# A nanobody against a bacterial BON domain-containing protein

The starting design is a nanobody that lays its long CDR3 loop along a strand of its target, a bacterial BON domain-containing protein. No experiments stand behind this account: structures and binding effects alike are computational predictions.

Target sequence: MLREDFFIQSNVRRILVRSHIDYSELTFGTVRGVVYLQGRLKILGAYSHGASIEDEELGARTLRSLELKIRGIPGVVDIKFQLVNWKKEKGQWTPTEKKE

Starting nanobody, numbered sequentially rather than by an antibody scheme: QVQLVETGGGLVQAGGSLRLSCAASGRTSSINGMAWFRQAPGTEREFVALIYNDGNTYYADSVKGRFVISRDNDKNMAYLQMNSLKSEDTAIYYCGALEMQTLNPKLVLKLVAYWGQGTQVTVSS

In CDR3, Q101 pairs backbone to backbone with target F28, while M100, L107 and L111 rest on the same strand. L103 reaches target R13 and V17, on a helix, and Y23 in a nearby loop. CDR2 meets that helix through N53 and D54, and CDR1 touches target M1.

Each step is compared with the reference, the best design so far. Substituted residues are always the nanobody's, and the partners they touch are the target's.

## Where the helix meets the strand

Step 1 makes D54→A + Q101→V. D54 forms a salt bridge with R13, and Q101 packs against F28 besides pairing with its backbone. The predicted effect is strongly positive, and both substitutions enter the reference.

A54 sits against Q9 and S10, its backbone hydrogen bonding to Q9. V101 keeps the F28 contacts and adds Q9. Nanobody N32 leaves M1 for Q9, G29 and T30. Compact side chains may let the loops settle closer, outweighing the lost salt bridge, though neither substitution can be credited alone.

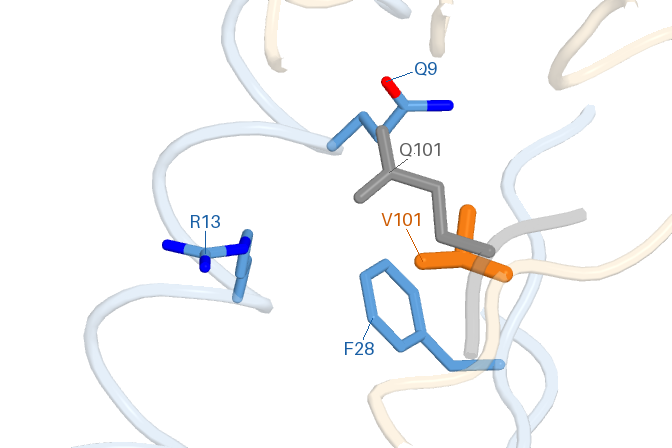
Q101→V beside target Q9, R13 and F28, with the old side chain gray, the new one orange and target residues blue. Each close-up shows one of several predicted models, with close polar atoms joined by dashes; the text follows the consensus of the predictions, so the two can differ.

## The CDR3 loop and its neighbors

Step 2 tries N53→M + N104→H + L107→H + L111→Y. N53 touches F6 and bonds to Q9 through its backbone, N104 bonds to the S24 backbone, L107 grazes S24, and L111 rests on T27. The variant ranks far lower, with no reliable binding pose. Larger side chains may crowd the interface, but without a pose the cause cannot be traced.

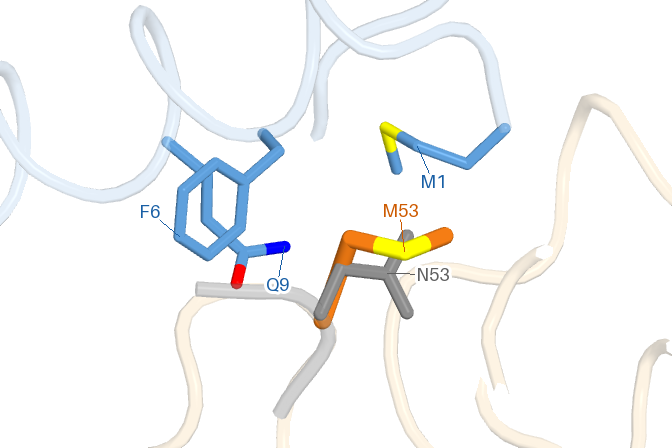
N53→M with target M1, F6 and Q9.

In step 3, Y52→W + N56→A + L103→W + N104→I replaces light contacts with Q9 (Y52) and R13 (N56), the packing of L103 on R13, V17 and Y23, and the bond from N104 to S24. This is expected to hurt badly, and the model cannot place the nanobody with confidence. Tryptophan may be too bulky for the leucine's site, and isoleucine has no side-chain group for hydrogen bonding.

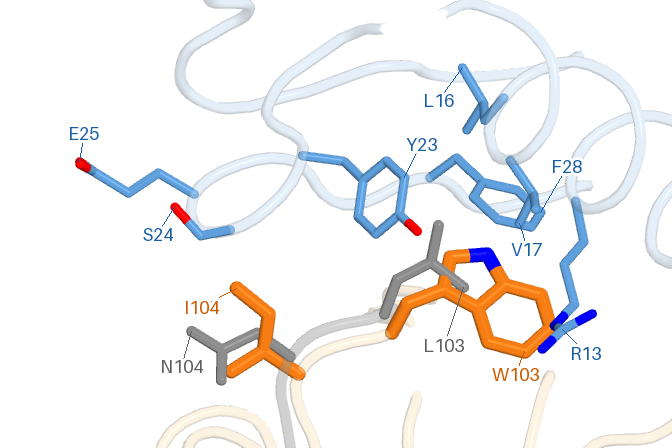
L103→W + N104→I, overlaid on the earlier design's pose, with target R13, L16, V17, Y23, S24, E25 and F28.

Step 4 combines S29→Q + N56→I + T102→S + L103→T. S29 brushes T30 through R32, N56 brushes R13, and T102 lies loosely by L26 and T27, so only L103 is firmly packed. The design scores far below the reference, and its pose is uncertain. A short, polar threonine plausibly covers the V17 and Y23 patch poorly, although the other substitutions could contribute.

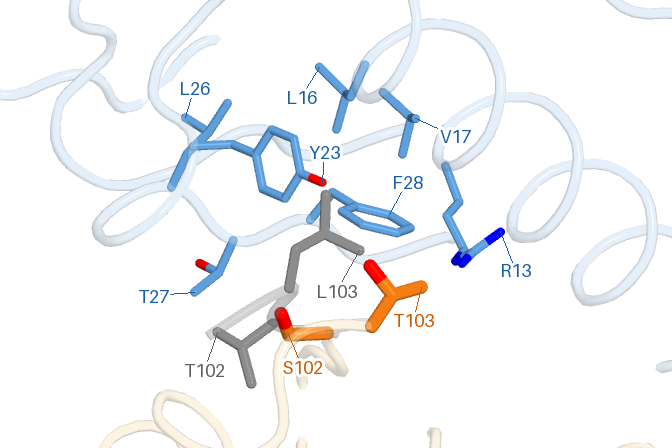
L103→T + T102→S near target R13, L16, V17, Y23, L26, T27 and F28.

Step 5 brings S29→N + S30→N + A54→V + L103→I. Both serines skim the region around V31, A54 lies against Q9 and S10, and L103 occupies its patch by V17. By the score, the result is greatly inferior, with no dependable pose. Valine and isoleucine branch right next to the backbone, which may be awkward in close-fitting sites.

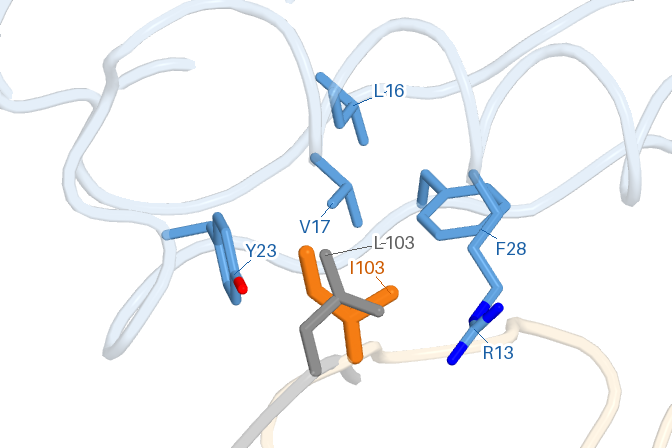
L103→I among target R13, L16, V17, Y23 and F28.

Step 6, Y52→R + T102→I, alters residues that only graze the target, Y52 at Q9 and T102 at L26 and T27. The predicted effect is strongly negative, and no trustworthy pose emerges. Such faint contacts do not explain the loss. Arginine might be repelled by target R13, or either original residue might support its loop's shape.

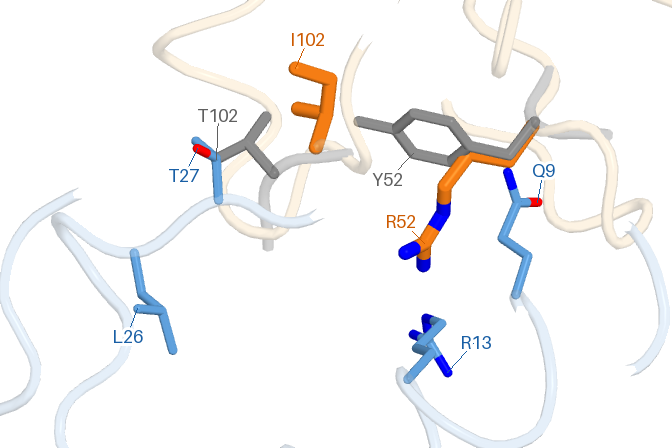
T102→I + Y52→R, superimposed on the earlier design's pose, with target Q9, R13, L26 and T27.

Step 7 applies S30→G + N53→L + L103→N + L111→F, at residues touching V31 (faintly), F6 and Q9, the V17 patch, and T27, respectively. It ranks much lower and lacks a convincing pose. Polar asparagine seems ill suited to a largely hydrophobic patch, but again the substitution at 103 does not come alone.

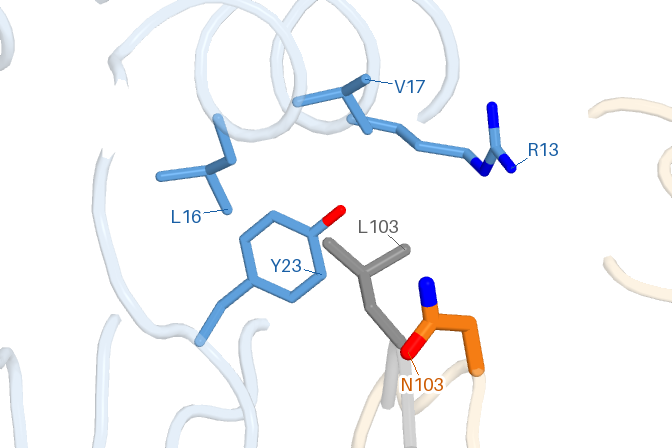
L103→N, laid onto the earlier design's pose, with target R13, L16, V17 and Y23.

## Around Q9 and the face of the strand

Step 8 is N32→I alone. N32 hydrogen bonds with Q9 and T30, including the T30 backbone, and packs against G29. The substitution is expected to hurt greatly, and the pose becomes unreliable. The likely reason is that the asparagine amide helps link helix and strand through polar groups that a hydrocarbon side chain cannot satisfy.

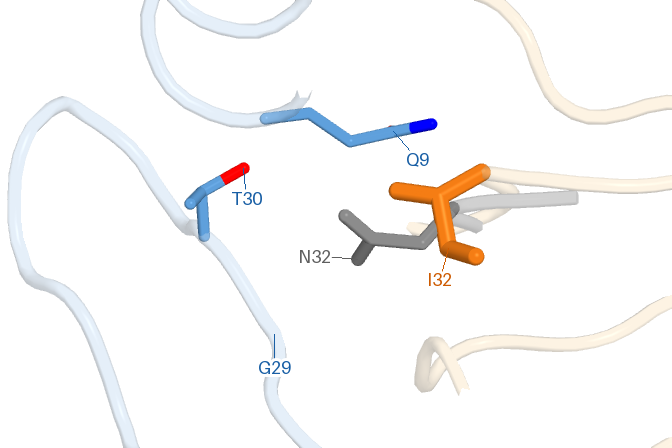
N32→I beside target Q9, G29 and T30.

Step 9 makes M100→R, where methionine lies across T27, F28, G29 and Q38. The variant scores below the reference. R100 adds a hydrogen bond to Q38 and keeps most of the packing, but loses G29. In this setting, the new bond apparently does not repay the lost contact and the cost of bringing a charge into the interface.

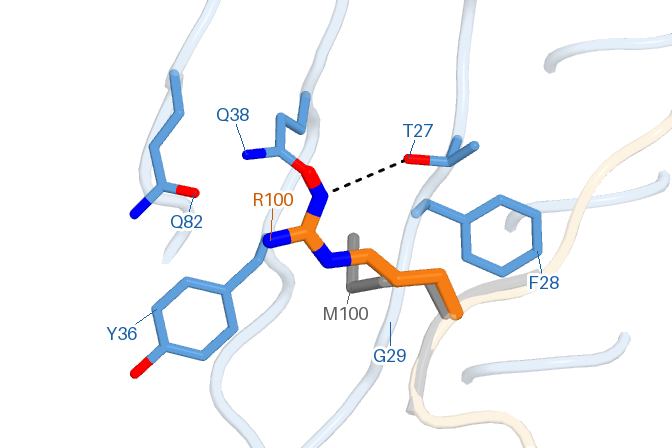
M100→R with target T27, F28, G29, Y36, Q38 and Q82.

In step 10, N53→G removes a side chain from a residue that packs on F6 and bonds to Q9 through its backbone. The design ranks higher and becomes the reference.

G53 only skims F6, Q9 and S10, and the backbone bonds from nanobody N32 and A54 to Q9 disappear. However, Y52 now packs against R13 and hydrogen bonds to it, and N32 regains M1. Glycine's flexibility probably lets CDR2 reseat on the helix, so the benefit would come through its neighbors.

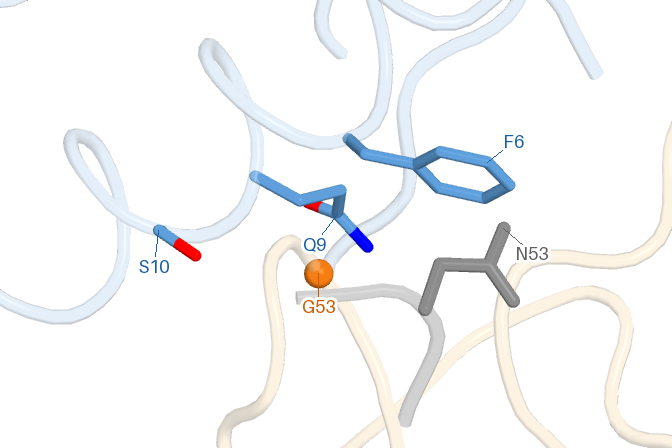
N53→G next to target F6, Q9 and S10.

## The rim of the interface

Step 11 introduces S29→F + Y58→E + M100→R + L111→I. In the current reference, S29 shares a backbone bond with M1, Y58 has no stable partner, M100 covers T27 through G29 plus Y36 and Q38, and L111 touches T27. The predicted effect is positive, and all four are carried forward.

F29 packs against V31 and R32, E58 forms a salt bridge with R13, R100 hydrogen bonds to T27 and Q38, and I111 stays on T27. The N32 and A54 backbone bonds to Q9 return, while Y52 loses its bond to R13. The aromatic packing and the charge pair are plausible sources of the gain. Since M100→R alone ranked lower in step 9, it may either suit these new surroundings or be a cost that the others cover.

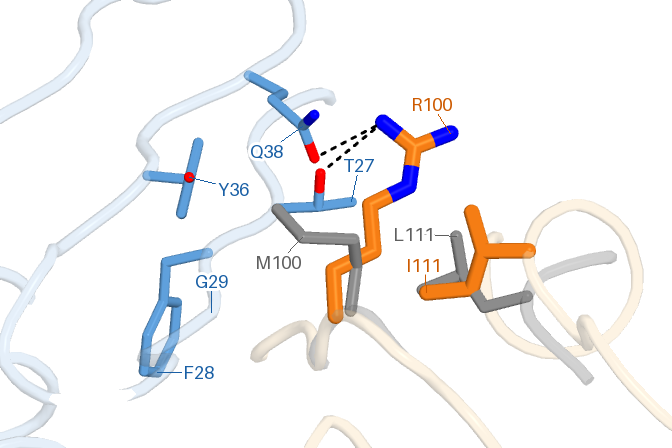
M100→R + L111→I with target T27, F28, G29, Y36 and Q38.

Step 12, L107→V, shortens a side chain that now rests on E25 and T27. This variant is far inferior by the score. V107 makes no lasting contact, and across the interface Y52 loses its packing on Q9 and R13, and A54 on F6. Leucine's reach seems to brace this end of the strand and so steady the whole pose.

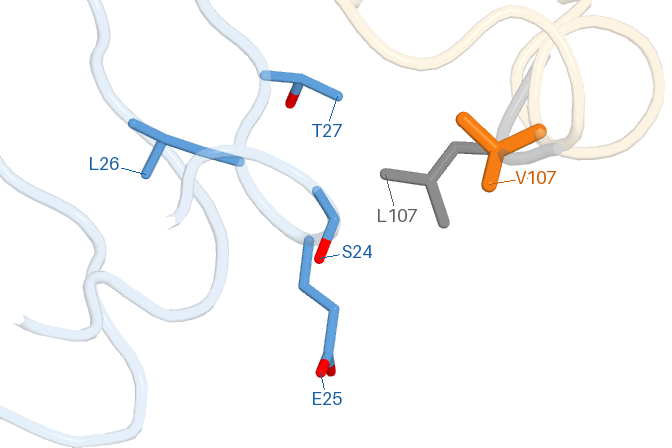
L107→V beside target S24, E25, L26 and T27.

## Back along the helix

Step 13 tries F29→D + N32→L + A54→D + N56→S. F29 lies on V31 and R32, N32 bonds to Q9 and T30, A54 fits against F6 and S10, and N56 leans on R13. The design scores well below the reference, by a large margin.

D29 forms a salt bridge with R32, D54 forms one with R13, and S56 hydrogen bonds to R13. Yet L32 retains only G29, and the backbone bonds to Q9 from positions 32, 53 and 54 are gone. Exposed charge pairs, which compete with water, probably cannot replace that network.

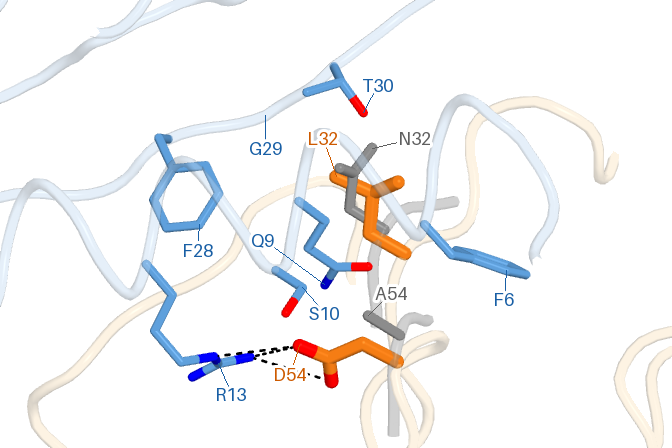
N32→L + A54→D with target F6, Q9, S10, R13, F28, G29 and T30.

Step 14 makes L103→M on its own, where leucine packs on R13, V17 and Y23. The predicted effect is neutral, so the reference keeps leucine. M103 preserves those contacts and also reaches L16. A flexible hydrophobic chain of similar size seems to fill the site equally well, with no evident reward for the added contact.

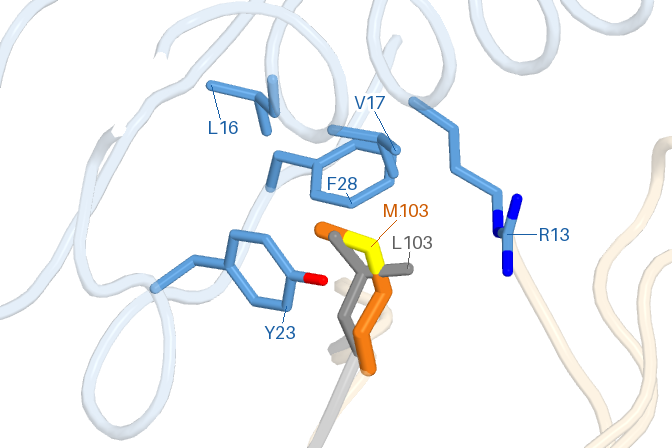
L103→M among target R13, L16, V17, Y23 and F28.

Step 15 pairs N32→I + V101→Y, changing the asparagine that links Q9 with T30 and the valine that sits on F28. It ranks far lower, and no credible pose is found. N32→I was enough for a similar loss in step 8, so the tyrosine's own effect is unclear.

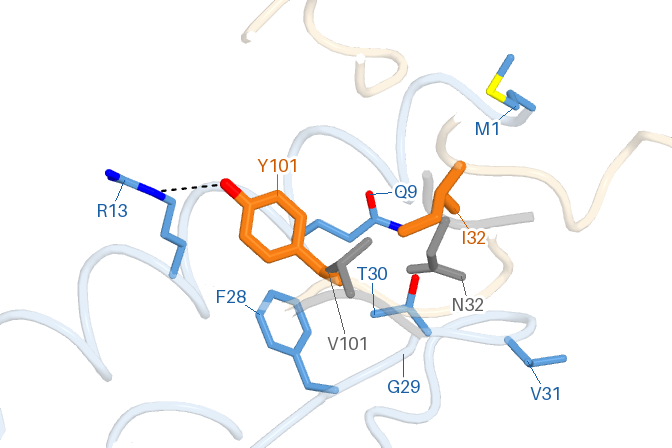
V101→Y + N32→I with target M1, Q9, R13, F28, G29, T30 and V31.

Step 16 makes N32→I + A54→E + R100→K + V101→Y. Besides the same residues at 32 and 101, it replaces A54, against F6 and S10, and R100, bonded to T27 and Q38. The combination is expected to hurt severely.

Here a pose is available. Y101 keeps the F28 backbone pairing and touches R13, E54 bonds to Q9, and K100 bonds to Q38 but not T27. I32 merely packs on Q9, and nanobody F29 comes away from V31 and R32. Losing the hydrogen bonds at 32 may again be loosening CDR1, with larger neighbors possibly adding strain.

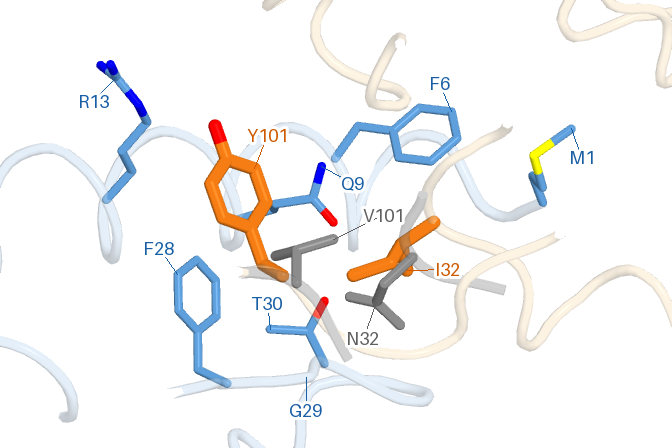
V101→Y + N32→I with target M1, F6, Q9, R13, F28, G29 and T30.

## What this target wants

The best design is the reference from step 11, carrying S29→F + N53→G + D54→A + Y58→E + M100→R + Q101→V + L111→I. It ranks far higher than the start, and its interface is predicted with confidence.

Final nanobody: QVQLVETGGGLVQAGGSLRLSCAASGRTFSINGMAWFRQAPGTEREFVALIYGAGNTEYADSVKGRFVISRDNDKNMAYLQMNSLKSEDTAIYYCGALERVTLNPKLVLKIVAYWGQGTQVTVSS

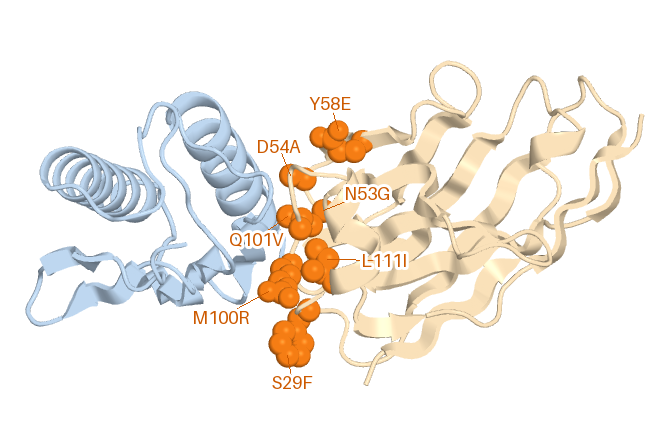
The whole final complex, with the target pale blue, the nanobody pale orange and side chains that differ from the start as orange spheres.

The predictions favor a CDR3 that follows the target strand, with V101 paired to the F28 backbone and T102 and N104 bonded to the backbones of L26 and S24. They favor leucine at 107, reaching E25 and T27, and leucine or methionine at 103, against R13, V17 and Y23.

Around target Q9, they favor asparagine at 32 and small residues at 53 and 54, whose backbones can approach the helix, with Y52 packed alongside. At the rim, an aromatic at 29 over V31 and R32 and an acid at 58 facing R13 belong to the best combination, as do R100 and I111, though none is shown to help alone.

The changes to avoid, on these predictions, are a hydrophobic residue at 32, a shorter one at 107, and salt bridges gained at the expense of the Q9 hydrogen bonds. Larger side chains at 53 and 54, and polar, β-branched or bulky ones at 103, are also suspect, although that evidence comes mostly from combined substitutions.